# Substitutions in a minibinder against a Gordonia SCP domain-containing protein

The target was an SCP domain-containing protein from Gordonia.

Target sequence: MEDELIALANAARGEGGLAGVWVHPGLVRFARAHAERLAGELNLYHQDLTPVLNETDLNWAAENIACGQPDAATAHLAWWNSPGHHANIMNPEFDQIGVGVAQGRNGTWFYVQLFGRRETLA

Starting binder: MKKHKKGMIPALMVRRNKGGEVEPFFPEAHLLEFVDYSLEDLKEIKKEYKMSDKQFKKFKKEVAELRKKLAKQ

Modelled complex:
């Protein structure tokens, strides 16, 4: 599911004339950790993104989250049809991605998609 | 919030500002989510996004400005 969501985001960006986003290991770690928290609590809320910026080389980050969709394609379509989530996927400033997916005890899937902009070092 | 029943919540974006602090950032597409929120709903967003009072005042102003723009269409 995680690789599929990355591929769907990059396919959408390619169709829109944008450069693809590269997998960032730090974003993967934060996305997976948060998906596990959401699945464990059966709740939907944003993580604090300050640690994401403080513990990586990113100076800009965004988060799309969802639960209840049966698969990656359905989660992606839900975000795609939402203006704010769509704008995160299609933001030309982002160059990094990380995705985490976890399943709650009741079988509900939780999806966390992070984007980032790598700070240009002087 | 109105989007919870669809298994989603409003998208989040943050930037590090020139003072080195991390702050939420709301382009128009993100603000569209909030145009029909009550003040109490916006206060819950303040809590979730950990906005300062200054950041929240700016956010409310941006939402109000977008509401006016949409009313003219």
């Amino acid at each position: 599911m995680e690789d599929e969501l990355i591929a769907l985001a990059n396919a959408a960006r390619g169709e829109g004339g944008l450069a693809g986003v590269w997998v960032h290991p730090g974003l993967v770690r934060f996305a997976r950790a948060h998906a596990e928290r959401l699945a464990g609590e059966l709740n939907l809320y944003h993580q604090d993104l300050t640690p994401v910026l403080n513990e990586t080389d990113l100076n800009w980050a965004a988060e799309n989250i969802a639960c209840g969709q049966p698969d990656a394609a359905t989660a992606h379509l839900a975000w795609w049809n939402s203006p704010g989530h769509h704008a995160n996927i299609m933001n030309p400033e982002f160059d990094q991605i990380g995705v985490g997916v976890a399943q709650g005890r009741n079988g509900t899937w939780f999806y966390v998609q992070l984007f980032g902009r790598r700070e240009t070092l002087a | 919030m109105k989007k919870h029943k669809k298994g989603m919540i409003p998208a989040l974006m943050v930037r590090r500002n020139k003072g080195g602090e991390v702050e939420p950032f709301f382009p128009e597409a993100h603000l569209l989510e909030f145009v029909d929120y009550s003040l109490e709903d916006l206060k819950e967003i303040k809590k979730e996004y950990k906005m300062s009072d200054k950041q929240f005042k700016k956010f409310k102003k941006e939402v109000a400005e977008l509401r006016k723009k949409l009313a003219k269409q």

All structures and effects on binding were computed, and none was tested experimentally.

## K5→P, E33→D and K50→R

With K5→P, E33→D and K50→R, predicted binding rose above that of the starting design. Binder loop residue R50 packed against target D48, which K50 had only grazed, and binder E48 gained contact with target Y45. Neither P5 nor D33 engaged the target steadily. Arginine's broad, positive end may suit the aspartate, although its effect was not isolated. This mutant became the parent.

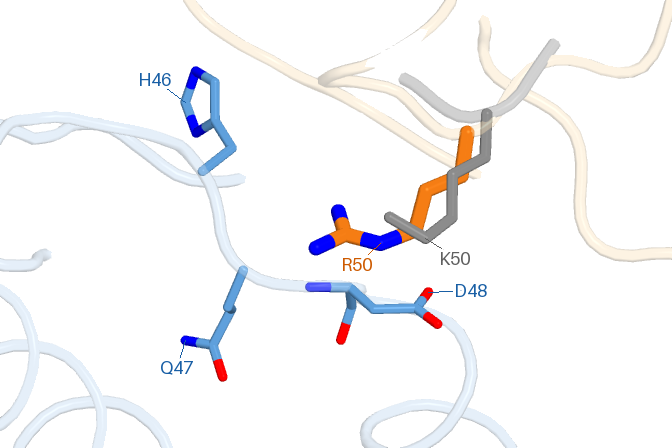
K50→R beside target H46, Q47 and D48, with the old side chain gray, the new one orange and target residues blue. In every panel, a dashed line is a polar contact in that particular model; only those that persist from model to model count as bonds in the text.

## R15→Y, E48→I and R50→H

The mutant with R15→Y, E48→I and R50→H lost predicted affinity and was dropped. In the binder's second helix, I48 gave up glutamate's packing against target Y45 and its hydrogen bond to the target H46 backbone. This was a plausible cause, since binder Y15 and H50 still met target W60 and D48, respectively.

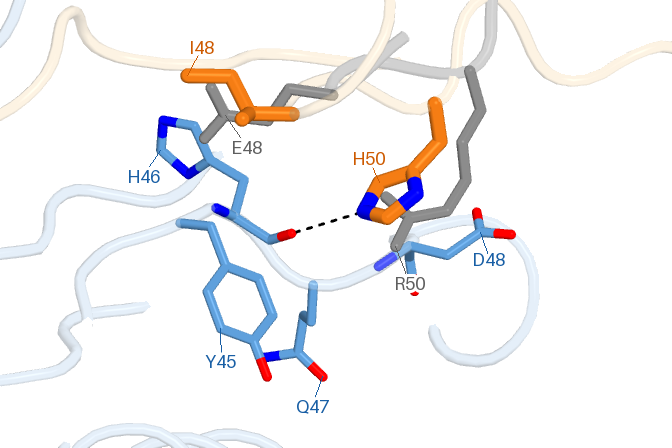
R50→H and E48→I near target Y45, H46, Q47 and D48.

## A11→P, V22→I and R50→K

The A11→P, V22→I and R50→K mutant showed poorer modeled binding, so the parent stayed. Binder P11 and I22 kept the existing partners, but K50 only brushed target D48, and packing elsewhere against target W60, A61 and P83 disappeared. Loss of the arginine or a loop stiffened by proline could have contributed.

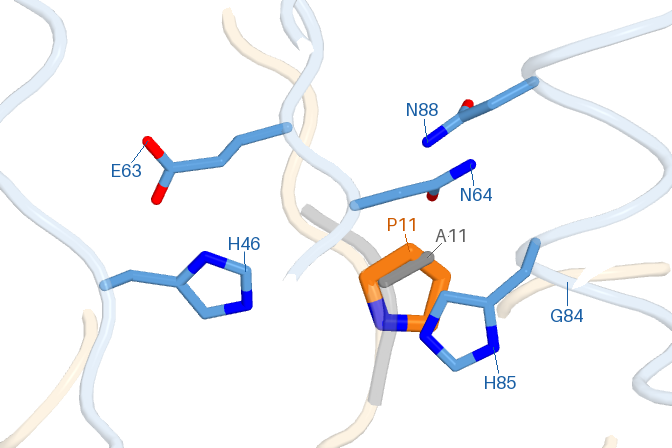
A11→P near target G84, H85 and N88.

## G7→I, L12→F and M13→Y

The binder carrying G7→I, L12→F and M13→Y roughly matched the parent in predicted binding and was not adopted. Binder I7 and F12 preserved backbone hydrogen bonds with target C67 and E63, bonds that need no particular side chain. In the binder's first strand, Y13 kept methionine's contacts with target A62 and F94 but lost target W60.

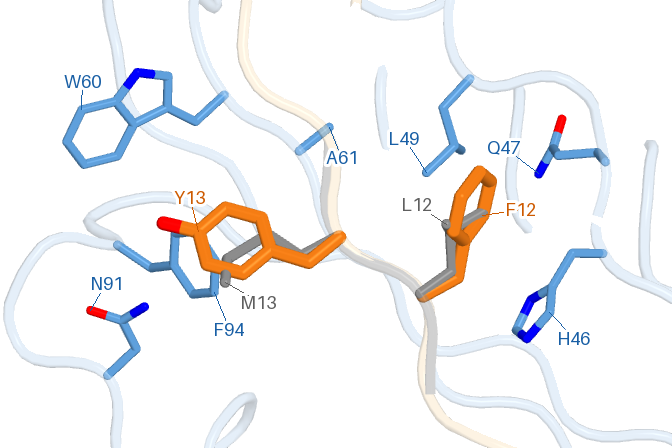
L12→F and M13→Y near target H46, L49, W60 and F94.

## K6→H and R16→H

Against the parent, K6→H with R16→H was predicted to be worse and was discarded. Binder position 6 lost its backbone hydrogen bond to target Q69. On the first strand, H16 lay against target L53 but lacked arginine's hydrogen bond to target N54, perhaps because histidine has less reach.

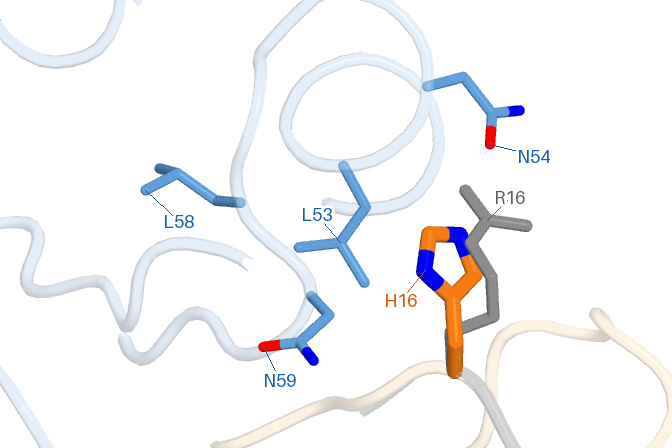
R16→H near target L53, N54 and N59.

## I9→M, L12→R and Y49→Q

Relative to the parent, I9→M, L12→R and Y49→Q weakened the modeled association and were not kept. Binder M9 lost isoleucine's contacts with target Y45 and H46, while R12 retained leucine's partners. Binder Q49 no longer rested on target H46, suggesting that an aromatic ring suited this histidine better than a flexible amide.

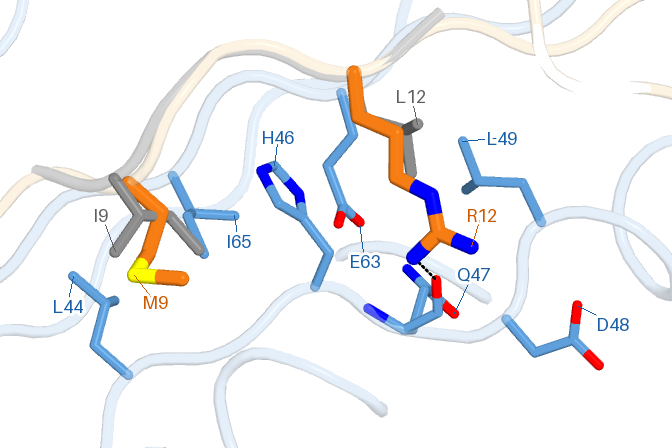
L12→R and I9→M near target L44, H46, L49 and I65.

## A11→K and E48→H

With A11→K and E48→H, predicted binding dropped sharply, and the parent was retained. Binder A11 had sat against target G84 and H85, and binder E48 against target Y45 and H46. The mutant could not be placed reliably, so crowding by the long lysine remained a conjecture.

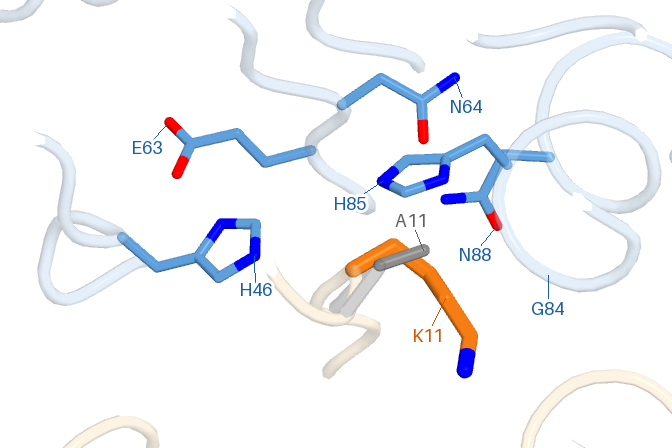
A11→K with target E63, G84, H85 and N88.

## I9→G and H30→Q

The mutant with I9→G and H30→Q had essentially unchanged predicted affinity and did not replace the parent. Binder G9 shed all packing against target L44, Y45, H46 and I65 but kept the backbone bond to target H85. Binder Q30 preserved the hydrogen bond to target N88 and added one to the target G84 backbone. Either the isoleucine was dispensable or glutamine compensated.

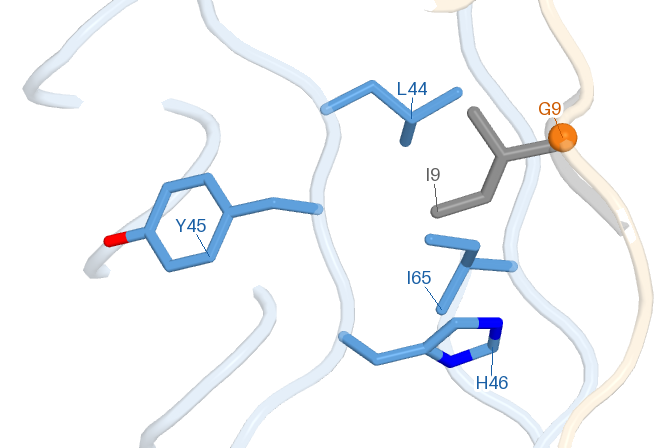
I9→G near target L44, Y45, H46 and I65.

## L12→N, M13→L and A29→V

The L12→N, M13→L and A29→V mutant bound less well in the model and was set aside. Binder N12 and V29 kept the same partners, whereas L13 lost target W60 and binder A11 lost target G84. Both losses had also appeared in neutral mutants, so the contacts did not clearly explain the decline.

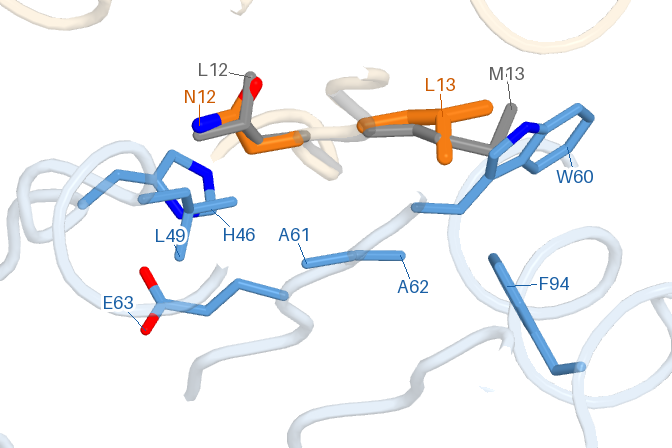
L12→N and M13→L near target H46, L49, W60 and F94.

## I9→K, R16→W and A29→D

The binder carrying I9→K, R16→W and A29→D underperformed the parent in predicted binding and was dropped. Binder K9 lost target Y45 and H46, while binder D29 placed a charge against the nonpolar target P83. Binder W16 packed against target L53, N54 and N59 but, like histidine earlier, lacked the N54 hydrogen bond, which added packing may not have replaced.

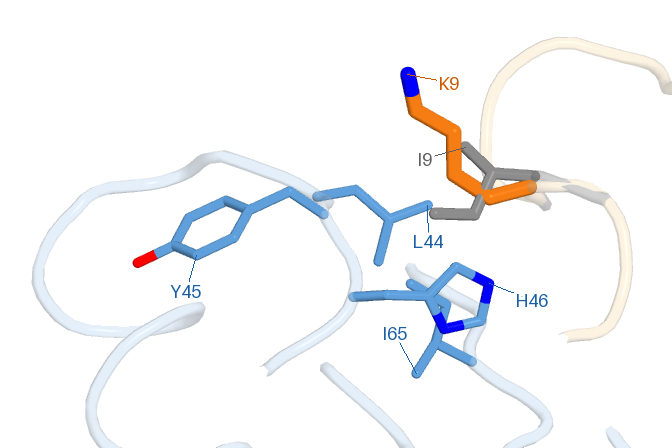
I9→K near target L44, Y45, H46 and I65.

## Y49→F and K72→S

Compared with the parent, Y49→F with K72→S was predicted to be better, and this mutant became the parent. Binder F49 still lay against target H46, suggesting that the ring sufficed without its hydroxyl. Binder H4 and R50 gained hydrogen bonds to the backbones of target L44 and Q47, respectively. S72, in the binder's third helix, made no lasting contact, though an indirect contribution remained possible.

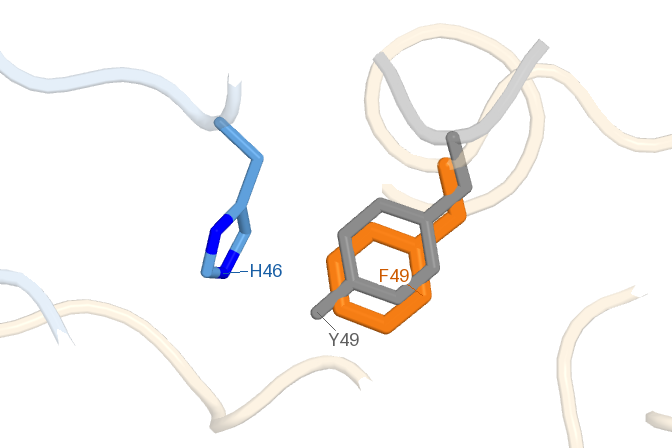
Y49→F beside target H46.

## G7→I and A29→Q

With G7→I and A29→Q, predicted binding held about steady, and the parent stayed. Binder I7 again kept the backbone bond to target C67. In the first helix, Q29 added contact with target A87 alongside P83, while binder H4 lost target L44. These changes may have been minor or offsetting.

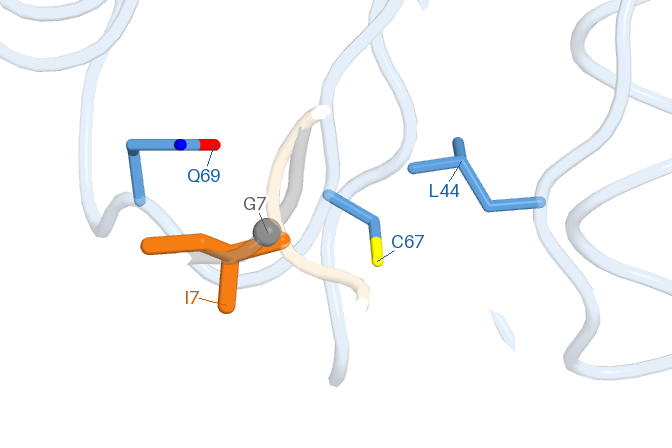
G7→I near target L44, C67 and Q69.

## A29→G and H30→I

The mutant with A29→G and H30→I lost computed affinity and was discarded. Binder G29 lost alanine's packing against target P83 and its backbone bond with target G84. Nonpolar I30 could not reproduce histidine's hydrogen bond to target N88. Either change could have loosened the first helix's hold.

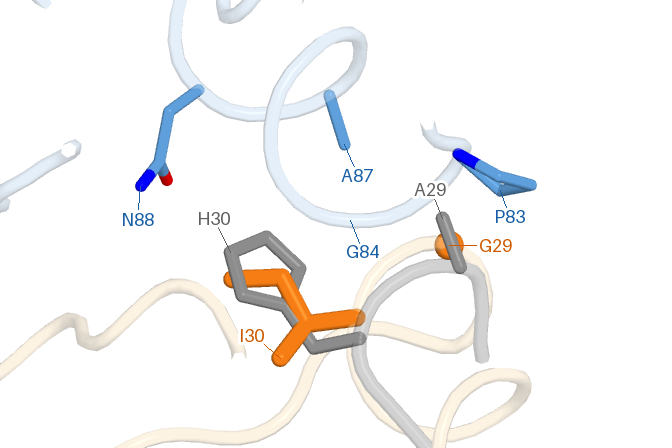
H30→I and A29→G near target P83, G84, A87 and N88.

## A11→K, R16→E and R50→D

The A11→K, R16→E and R50→D mutant showed far poorer predicted binding and was not kept. No reliable bound arrangement emerged. Both arginines had donated hydrogen bonds to the target, and binder D50 might have been repelled by target D48. Lysine at position 11 again accompanied a large loss, but was not tested alone.

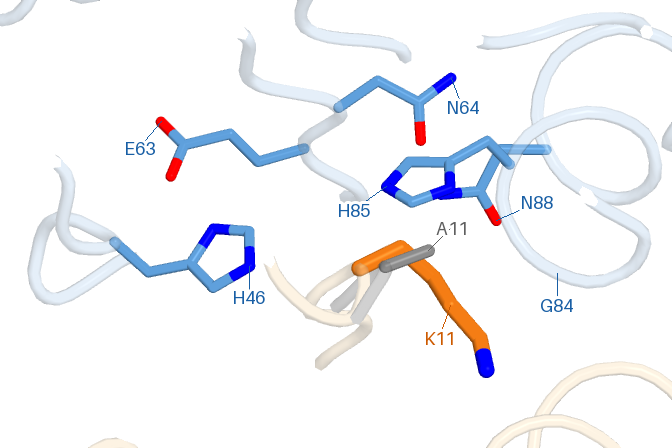
A11→K with target H46, E63, G84 and H85.

## H4→M, L12→H and P27→L

The binder carrying H4→M, L12→H and P27→L outperformed the parent in predicted binding and replaced it. Binder H12 kept leucine's packing against target H46 and L49 and its backbone bonds to target E63 and N88. Binder M4 lost target L44 and, like binder L27, only skimmed the surface. Elsewhere, binder H30 gained a hydrogen bond to target G84 as binder A29 lost one, and binder E48 added packing against target H46. These mixed changes pointed to no single cause.

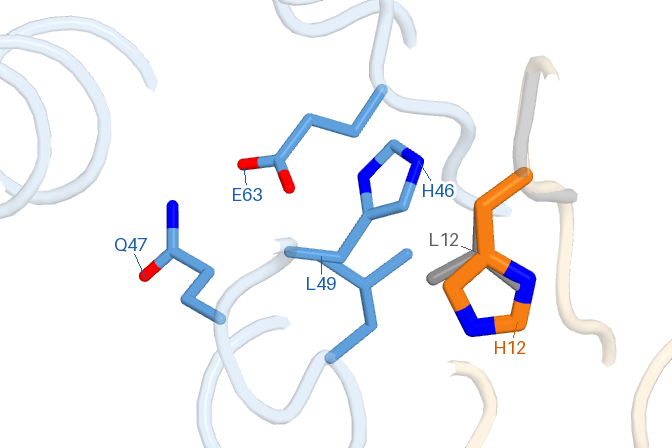
L12→H near target H46, Q47, L49 and E63.

## G7→P, M8→E and R50→K

Against the parent, G7→P, M8→E and R50→K were predicted to be worse and were dropped. Binder P7 lost the backbone bond with target C67, possibly because proline constrains the chain and lacks an amide hydrogen. Charged E8 left methionine's largely nonpolar site on target A78, W79 and H85. Binder K50 still met target D48 but lost arginine's bonds to the target H46 and Q47 backbones.

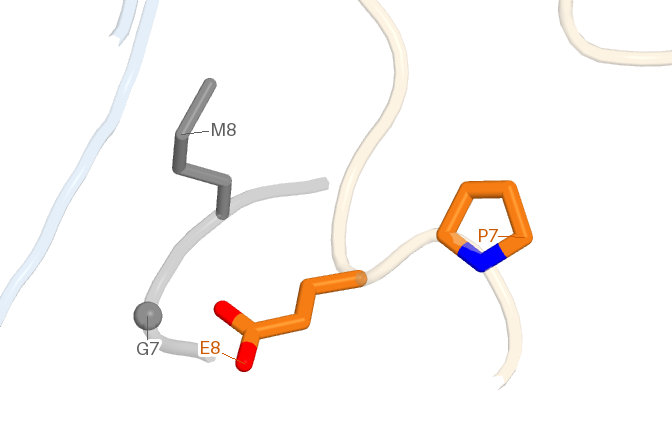
M8→E and G7→P, with the old binder laid onto the new pose.

## V14→S, A29→L and H30→F

Relative to the parent, V14→S, A29→L and H30→F greatly weakened the modeled association and were not adopted. Binder S14 stayed paired with the target A61 backbone but lost target L53, consistent with a small polar group covering a hydrophobic patch poorly. Binder L29 and F30 added packing against target A87, but F30 lacked histidine's hydrogen bonds to target G84 and N88. The individual contributions were not separated.

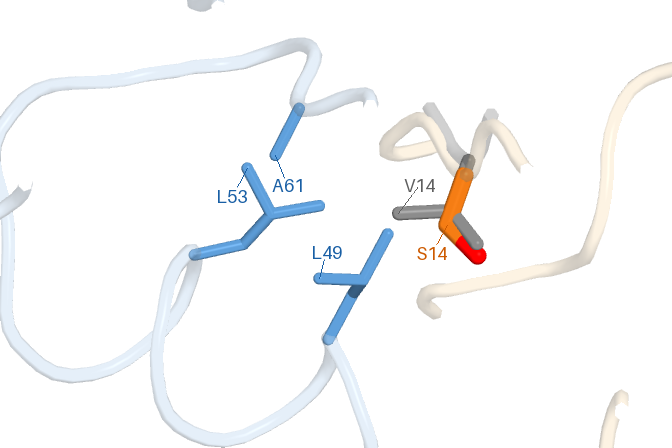
V14→S near target L49, L53 and A61.

## Final design and target preferences

The best design carried H4→M, K5→P, L12→H, P27→L, E33→D, Y49→F, K50→R and K72→S, and was predicted to bind far better than the starting binder, with a confidently modeled interface.

Final binder: MKKMPKGMIPAHMVRRNKGGEVEPFFLEAHLLDFVDYSLEDLKEIKKEFRMSDKQFKKFKKEVAELRKKLASQ

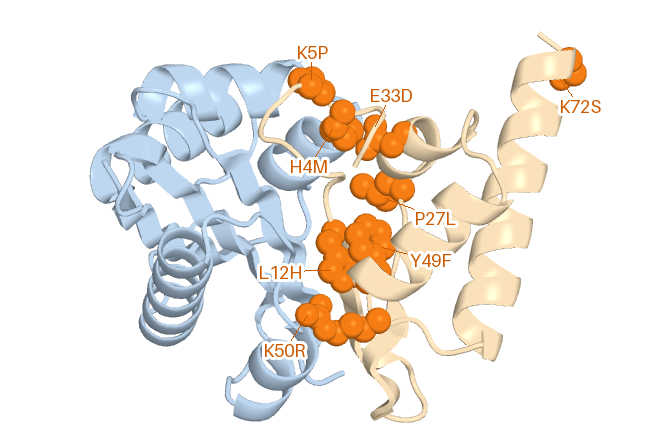
The final complex, with the target pale blue, the binder pale orange and side chains differing from the start as orange spheres.

Because substitutions came in groups, preferences at single positions were inferred. The predictions favored a binder loop and strand, positions 7 to 16, whose backbone paired with target C67, E63, A61 and N59. Along this segment they favored hydrophobic M8, M13 and V14, a small A11, and an R16 able to reach target N54. Position 7 tolerated isoleucine, and position 12 accepted leucine, phenylalanine or histidine.

Elsewhere on the binder, the predictions favored a hydrogen-bonding histidine or glutamine at position 30 facing target N88, and E48, an aromatic residue 49 and R50 along the target's Y45 to D48 loop. They disfavored combinations that put proline at binder position 7 or 11, charge at 8 or 11, serine at 14 or a nonpolar residue at 30, or that removed arginine from 16 or 50.